# Fitting a nanobody to a winged helix-turn-helix regulator

The surface this nanobody covers is mostly helical, with a few loops, and mixes aromatic side chains with polar and charged ones. It belongs to a winged helix-turn-helix transcriptional regulator from Bacillaceae.

Target sequence, possibly one domain of the protein: MAHPYENMNKYWTDIYYHLHYEHKEKLTHQTIRILQHIEKTSQTGINELAEKMDVSQNTASEHVKRLMTKKYVRKQRDVVDERKVILTLTELGQEVLYRNTSLDEEKLQAIMEKLEERDQKKILEGLQLLSEAVQHVRPN

Starting nanobody (VHH): EVKLVESGGGLVQPGGSLRLSCAASGSVFRLYDMGWYRQTPGKQRDLVADITIDGSAFYGDSVKGRFTISRDNTKNTVYLQMNSLKPEDTAVYYCYGDLFPWREYWGQGTQVTVSS

Modelled complex:
């Protein structure tokens, strides 16, 4: 089996393409990465965000301004150092991030229910195994 | 794999127009967000414009109202129409494609120079 995994990317993109949430507002991938970074990182400032995303501070600031206007992100002062301003996701920002990065569970359920129970288990077990295996890989 | 090839750069006078094109190879072009960044020597890249797979566009503040991004999924091509060009628009313009969360692809860049 020279290339047993060559279609995995195709499988994942097909699944996502067909099963993602219907968006009332589609975010760019750049915007999604910004929201994810704010969600995963405590103490996110605009300068740190620009460095992490490898973009100018002007570009980072423009994104943050638009996200604040849409009420997905807010600035707040650090409790310890009041001169320090950090970015956090609002509840609406968390919801829109989830909808832009996840499968629609109602669509997923509808498809899975058309499969035989043994096939449903195969899919779940396969995804579980891969999900568990990647936990042992150190991030680059 | 996926290759991005820019074209349409060049020298233009202030107030003029250029149209950049970026042709993409690959069977899944319609799944990519596409866009343009620009960079001057010694500076980080600035976002110029992004366009999602469904055609929604996003622009940097300095070019909004003057530049228009579009895509033609039948030709696997993204375009940047640049109007009312200013000397400040002088930069290398990079096409990029983004198949989140898997991969980003970048073109080699095309020079745009705006001078009298």
């Amino acid at each position: 089996m020279a290339h047993p995994y060559e279609n995995m990317n195709k499988y994942w993109t097909d699944i996502y393409y067909h099963l993602h949430y219907e968006h009332k507002e589609k975010l760019t991938h750049q915007t999604i990465r910004i929201l994810q970074h704010i969600e995963k990182t405590s103490q996110t400032g605009i300068n740190e965000l620009a460095e992490k995303m490898d973009v100018s501070q002007n570009t980072a600031s423009e994104h943050v301004k638009r996200l604040m206007t849409k009420k997905y992100v807010r600035k707040q002062r650090d409790v310890v150092d009041e001169r320090k301003v950090i970015l956090t996701l609002t509840e609406l920002g968390q919801e829109v991030l989830y909808r832009n990065t996840s499968l629609d569970e109602e669509k997923l359920q509808a498809i899975m229910e058309k499969l035989e129970e043994r096939d449903q288990k195969k899919i779940l077990e396969g995804l579980q195994l891969l999900s568990e295996a990647v936990q042992h890989v150190r991030p680059n | 794999e996926v290759k991005l090839v820019e074209s349409g750069g060049g020298l233009v006078q202030p107030g003029g127009s250029l149209r950049l094109s970026c042709a993409a190879s690959g069977s899944v072009f319609r799944l990519y967000d596409m866009g343009w960044y620009r960079q001057t020597p010694g500076k980080q890249r600035d976002l110029v414009a992004d366009i999602t797979i469904d055609g929604s566009a996003f622009y940097g503040d300095s070019v909004k109202g003057r530049f228009t991004i579009s895509r033609d999924n039948t030709k696997n091509t993204v375009y940047l129409q640049m109007n009312s060009l200013k000397p400040e628009d002088t930069a290398v313009y990079y096409c990029y494609g983004d198949l989140f969360p898997w991969r980003e692809y970048w073109g080699q860049g095309t020079q745009v120079t705006v001078s009298s």

Every structure here, and every gain, loss or tie in binding, is computed rather than measured. A script chooses the mutations and makes them on the template, meaning the best design so far. Residues are numbered sequentially along each chain, without an antibody numbering scheme.

## Mutant 1

Does F to W at position 100, with E to Q at 104, compromise binding relative to the starting nanobody?

Result: No, it is a predicted improvement, and becomes the template. The starting design cannot be placed reliably on the target. Now W100, in the CDR3 loop, lies against target Y16, H29, I32, R33 and T101, while Q104 grazes target Q30 and R33. The larger ring plausibly provides an anchor, though either mutation could contribute.

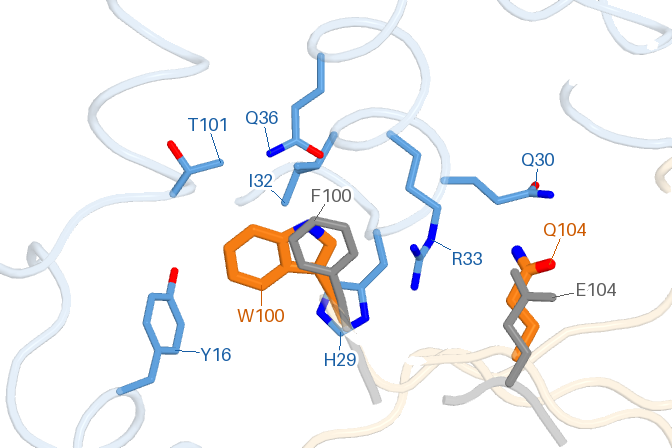
F to W at 100 and E to Q at 104 near target Y16, H29 and R33, with old side chains gray, new ones orange and target residues blue. These views use one predicted model apiece and draw its polar contacts as dashes; only those that persist from model to model count as bonds in the text.

## Mutant 2

A basic question: what does P to I at position 101 do to affinity?

Result: It reduces predicted affinity, so the template stays. This CDR3 proline only brushes target W12 and R33, yet with isoleucine no dependable pose emerges. Such light contacts explain little; proline's rigidity may help shape this version of the loop.

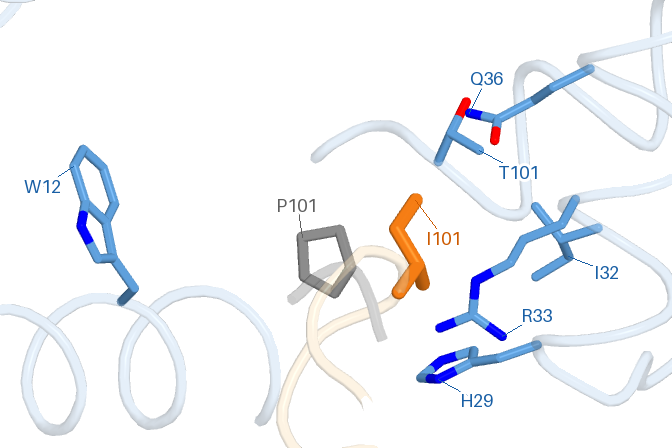
P to I at 101, with target W12, H29 and R33.

## Mutant 3

Hypothetically, would D to N at position 33 and D to L at 98 make the binder worse or better?

Result: Far worse, by prediction, with no reliable pose. In the template, D33 of CDR1 rests on target T28 and H29 and hydrogen-bonds to the latter's backbone. D98 of CDR3 also holds target H29 and forms a salt bridge with target R33. Both negative charges disappear, and leucine cannot make that bridge, but the two costs cannot be separated.

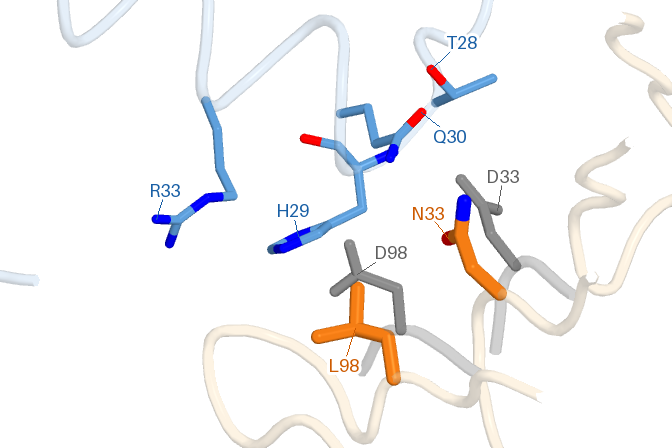
D to N at 33 and D to L at 98, beside target T28, H29 and R33.

## Mutant 4

Is binding compromised by L to S at position 31, D to S at 98 and P to Q at 101?

Result: Yes, predicted binding suffers badly, and the placement becomes uncertain. The mutant gives up L31 of CDR1, which lies against target T13, along with the proline and the salt bridge to target R33. A second large loss involving D98 suggests that its charge matters, without proving it.

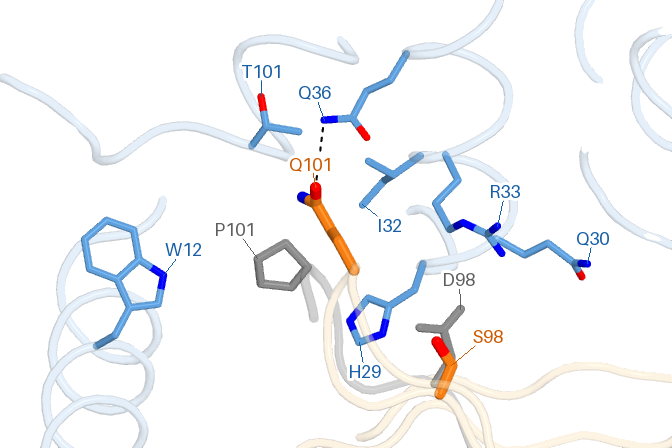
D to S at 98 and P to Q at 101, near target W12, H29 and R33.

## Mutant 5

What do T to I at position 52 and W to F at 102 do to affinity?

Result: They raise computed affinity, and both are carried forward. Each keeps its partners: target T28 for position 52 in CDR2, and target W12 and T13 for 102 in CDR3. Binder D54 also gains a salt bridge with target K26. Isoleucine may suit the methyl group of target T28, or the smaller ring may let the binder settle differently.

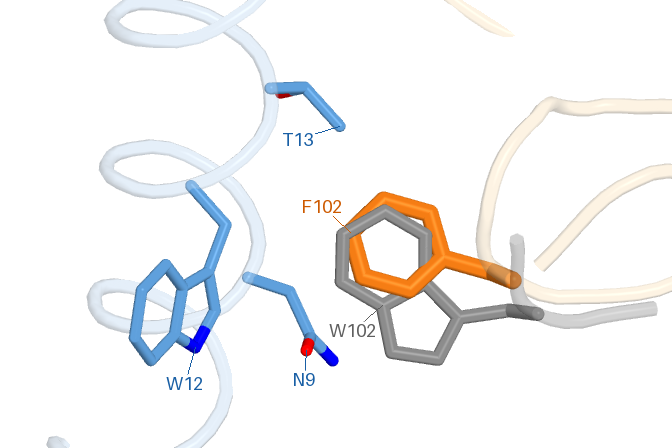
W to F at 102, with target N9, W12 and T13.

## Mutant 6

Would W to T at position 100 make for a worse binder or a better one?

Result: Far worse in the model, which no longer settles on a pose. Tryptophan spans target Y16, H29, I32, R33 and T101, a stretch that small, polar threonine cannot cover. As a lone mutation, this supports the idea of a broad ring anchoring CDR3.

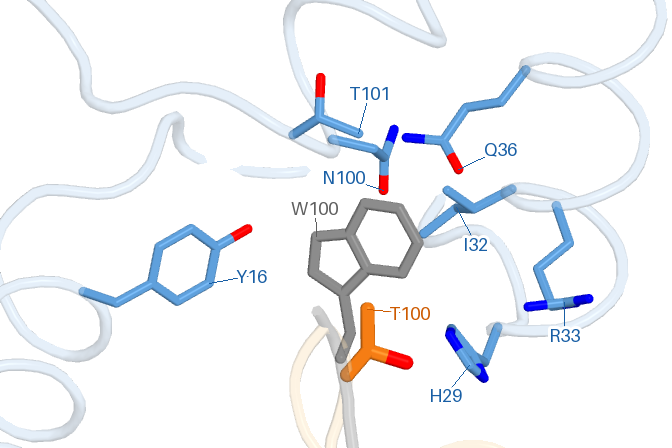
W to T at 100, among target Y16, H29, I32 and R33.

## Mutant 7

Do D to A at position 33 and W to F at 100 compromise binding?

Result: Yes, the predicted loss is large, and no convincing pose remains. Alanine cannot reproduce the aspartate's hydrogen bond to the backbone of target H29. Phenylalanine stays aromatic but offers less surface to the patch around target Y16 and I32. Either change could be responsible.

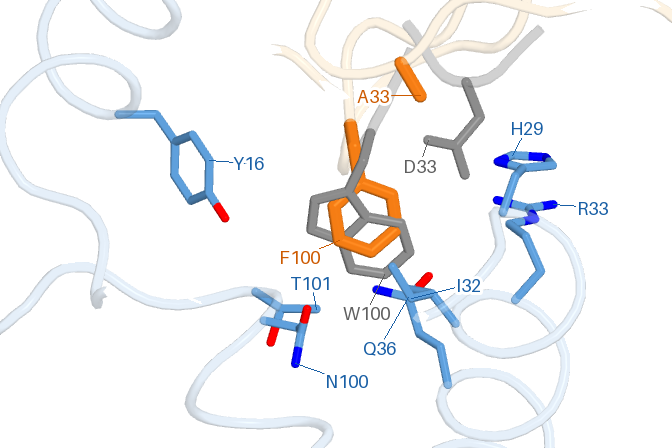
W to F at 100 and D to A at 33, with target Y16, H29 and I32.

## Mutant 8

Forgive a simple question, but what does F to Y at position 29 do to affinity?

Result: It raises predicted affinity greatly, giving a new template. The CDR1 phenylalanine has no lasting target contact, whereas tyrosine lies against target T13, D14 and Y17 and hydrogen-bonds to D14. Its hydroxyl probably fixes the ring against this helix. Elsewhere, binder Y32 gains contact with target H29 and binder Y37 bonds to target H63, while binder L31 leaves target Y17.

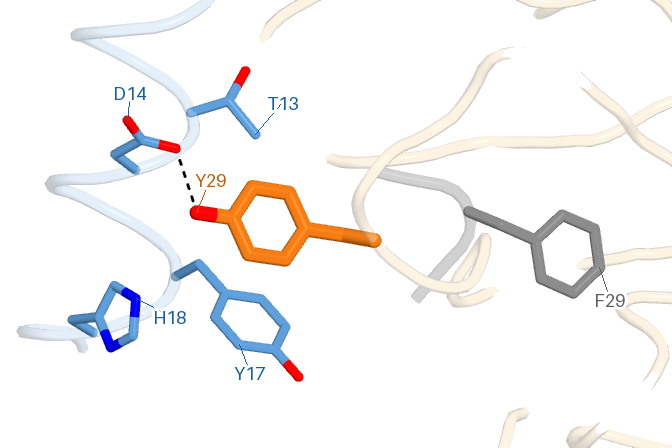
F to Y at 29, beside target T13, D14 and Y17.

## Mutant 9

Suppose we change Y to M at position 29 and F to Q at 58: worse or better?

Result: Far worse, the prediction says, with no trustworthy placement. Methionine has neither the ring nor the hydroxyl that engages target D14, and glutamine replaces a CDR2 ring resting on target T28. Mutant 8 makes the lost tyrosine a likely cause, though position 58 may share the blame.

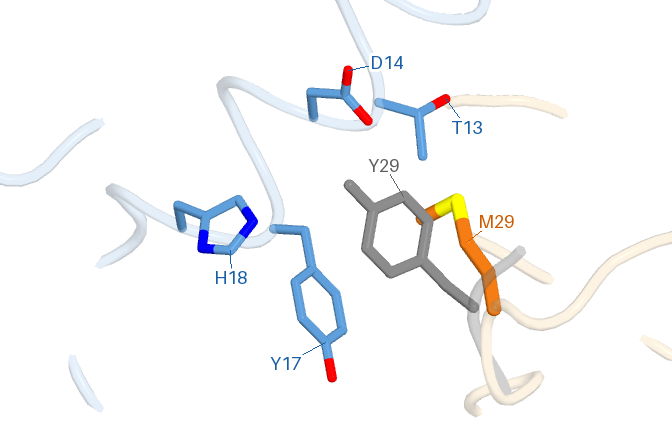
Y to M at 29, laid onto the earlier design's pose, near target T13, D14 and Y17.

## Mutant 10

Does I to A at position 52, with W to H at 100, compromise binding?

Result: Yes, modelled binding falls sharply, and the pose is unresolved. Alanine shortens a side chain that reaches target K26 and T28. Histidine puts a smaller, more polar ring where tryptophan covers the patch around target Y16 and I32. Both plausibly sacrifice nonpolar packing.

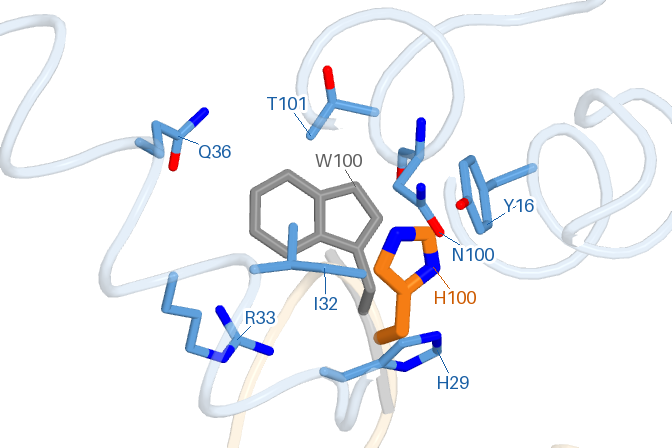
W to H at 100, laid onto the earlier design's pose, near target Y16, H29 and I32.

## Mutant 11

What happens to affinity with V to I at position 28?

Result: Predicted affinity stays about the same, and the template keeps valine. Neither side chain at this CDR1 position touches the target consistently, so the extra carbon presumably has little to act on.

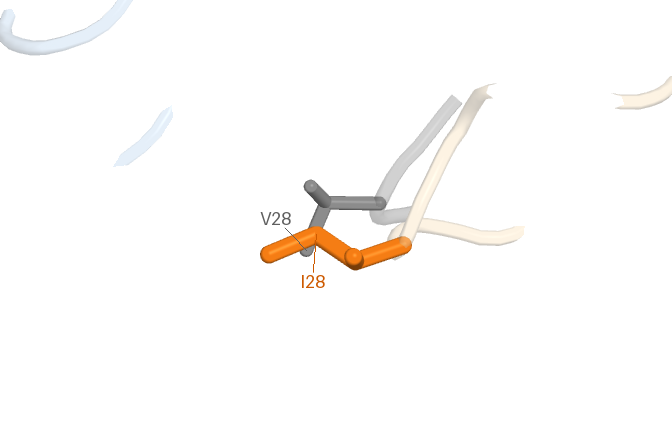
V to I at 28, with no target residue close enough to draw.

## Mutant 12

Would S to T at position 56, F to Y at 58 and P to I at 101 make binding worse or better?

Result: Neither, as computed, so the template stands. Position 56 in CDR2 still skims target K26. Y58 keeps target T28, reaches target R66 and hydrogen-bonds to the backbone of target K26. I101 settles against target Y16, H29 and T101, but binder W100 loses target I32 and R33. Gains and losses may roughly cancel.

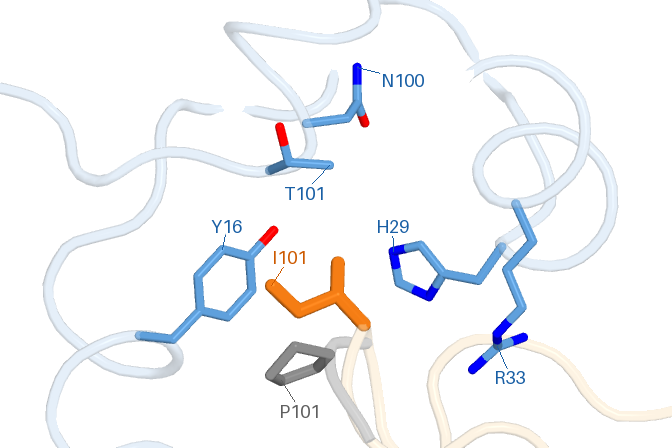
P to I at 101, with target Y16, H29 and T101.

## Mutant 13

Does Y to L at position 32 compromise binding relative to the template?

Result: Yes, severely, according to the prediction. This CDR1 tyrosine leans on target H29, while leucine finds no stable partner. Binder Y29 also loses its hold on target T13 and D14, hydrogen bond included, although binder L31 picks up T13. The ring at 32 may therefore help position the whole loop.

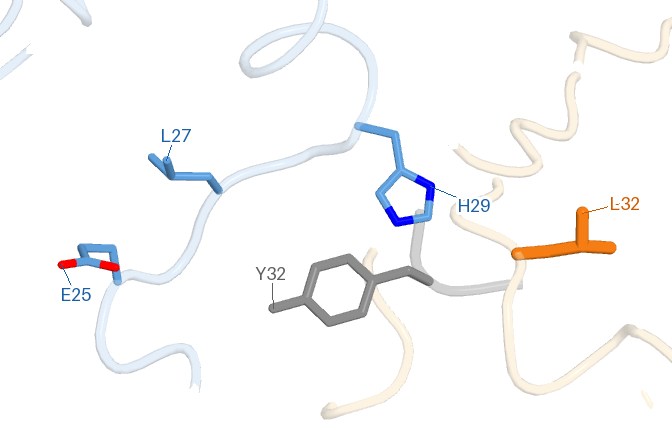
Y to L at 32, near target E25, L27 and H29.

## Mutant 14

What do Y to W at position 29 and D to T at 54 do to affinity?

Result: They greatly reduce expected affinity. Tryptophan keeps target T13 but loses target D14 and Y17, so a bigger ring seems no substitute for a well-placed hydroxyl. In CDR2, neutral threonine forfeits the salt bridge to target K26. Both losses may count.

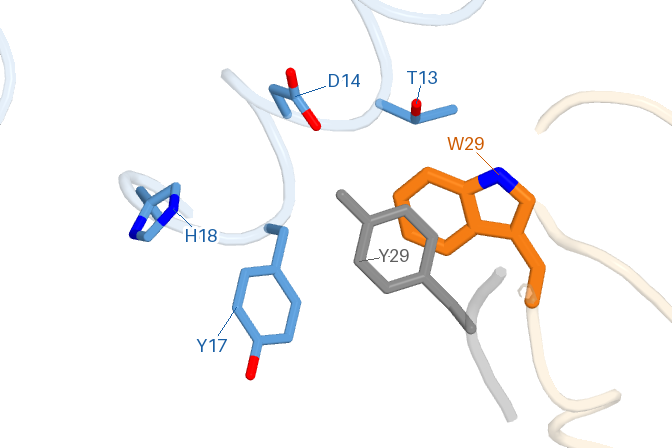
Y to W at 29, beside target T13, D14 and Y17.

## Mutant 15

Hypothetically, is the binder worse or better with Y to K at position 96 and F to W at 102?

Result: Far worse in the calculation. Y96 of CDR3 sits against target Q30, which lysine scarcely reaches. Tryptophan at 102 retains target N9 and W12 but loses T13. Binder Y29 also slips off target T13 and D14, and a new salt bridge from binder R30 to target D14 apparently cannot compensate.

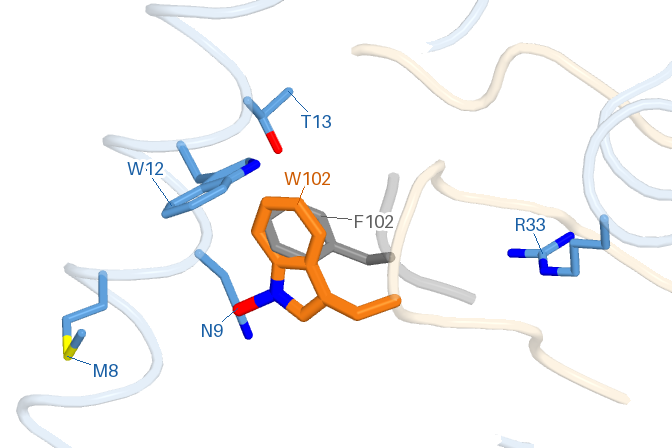
F to W at 102, with target N9, W12 and T13.

## Mutant 16

Do F to Y at position 58, L to D at 99 and P to I at 101 compromise binding?

Result: No, predicted binding improves, and all three enter the template. Y58 stays on target T28. Position 99 trades faint contacts for a hydrogen bond from its backbone to target H29. Position 101 gives up a backbone bond to target R33 and nestles against target N9, W12 and T13, while binder W100 gains target Y17.

Isoleucine at 101 thus accompanies a loss, a tie and a gain, so its value probably depends on its neighbours. D99 may help CDR3 rearrange, but mutant 12 also differs at position 56, so that comparison does not isolate it.

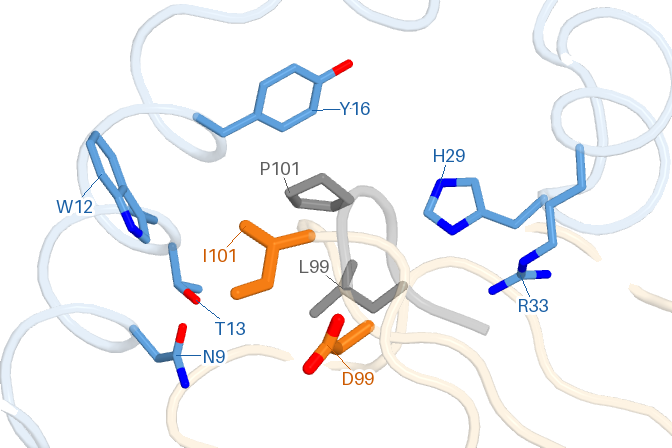
P to I at 101 and L to D at 99, near target N9, W12, T13 and H29.

## Mutant 17

Put simply, what do Y to S at position 58 and R to S at 103 do to affinity?

Result: They reduce modelled affinity, and neither is kept. Position 58 leaves target T28 and merely grazes target R66; position 103 in CDR3 leaves target N9 and just brushes target R33. Binder Y37 and Q104 also lose hydrogen bonds to target Q30. Serine is probably too short to replace the packing at one or both sites.

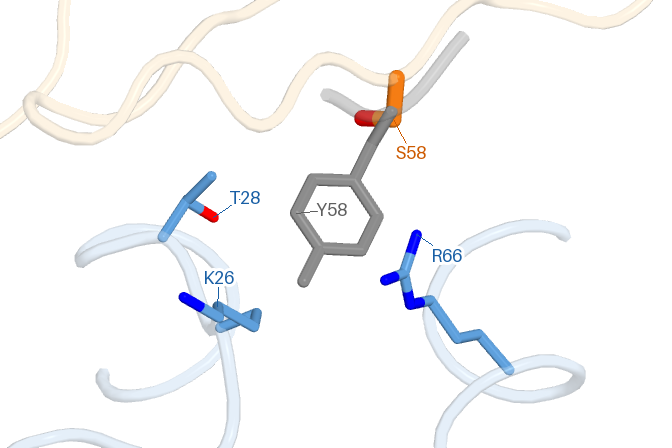
Y to S at 58, with target K26, T28 and R66.

## Mutant 18

Would D to N at position 33 and D to Q at 99 leave the binder worse or better?

Result: Far worse, by prediction, with no credible pose. Both aspartates hydrogen-bond to target H29, D99 through its backbone. Amides can form such bonds too, so contacts alone do not explain the loss. Earlier templates manage with neutral leucine at 99, which casts suspicion on position 33.

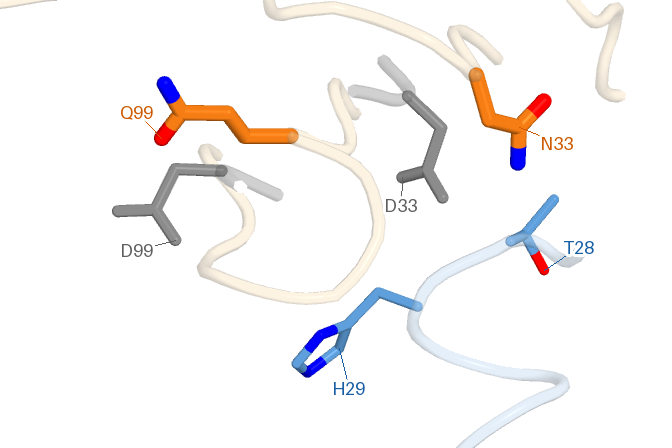
D to N at 33 and D to Q at 99, beside target T28 and H29.

## What does this target want?

The best design is mutant 16, predicted to bind far better than the start, with a confidently modelled interface. It carries Y29, I52, Y58, D99, W100, I101, F102 and Q104 in place of the original residues.

Final sequence: EVKLVESGGGLVQPGGSLRLSCAASGSVYRLYDMGWYRQTPGKQRDLVADIIIDGSAYYGDSVKGRFTISRDNTKNTVYLQMNSLKPEDTAVYYCYGDDWIFRQYWGQGTQVTVSS

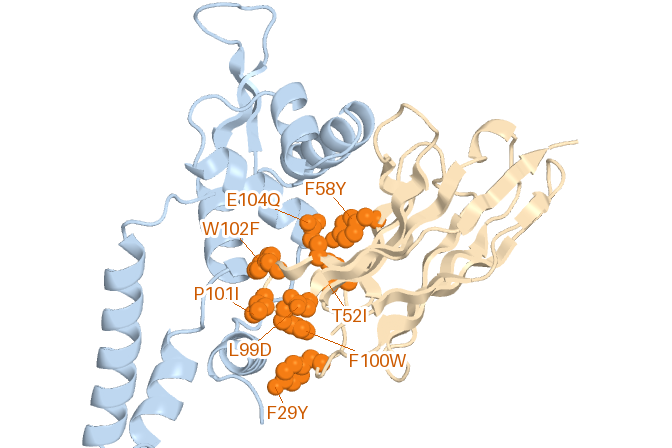
The whole final complex, target pale blue and binder pale orange, with side chains that differ from the start as orange spheres.

The predictions most clearly favor three binder aromatics, each tested alone: tyrosine at 29 to hydrogen-bond with target D14, tyrosine at 32 against target H29, and tryptophan at 100, which ends up on target Y16, Y17 and H20. They also favor nonpolar packing, though the support comes from combined mutations: I52 and Y58 around target T28, F102 on target H29 and I32, and, in a suitable loop, I101 on target W12.

Acidic binder residues appear to suit three places: D33 at the backbone of target H29, D98 opposite target R33 and, in intermediate templates, D54 opposite target K26. The binder's framework adds contacts left untested by mutation, including Y37 with target Q30 and residues 44 to 47 with target D54, V55, S56 and T59.

The predictions disfavor shrinking W100, replacing either CDR1 tyrosine, and combinations that neutralize those aspartates or trim packing side chains to alanine or serine.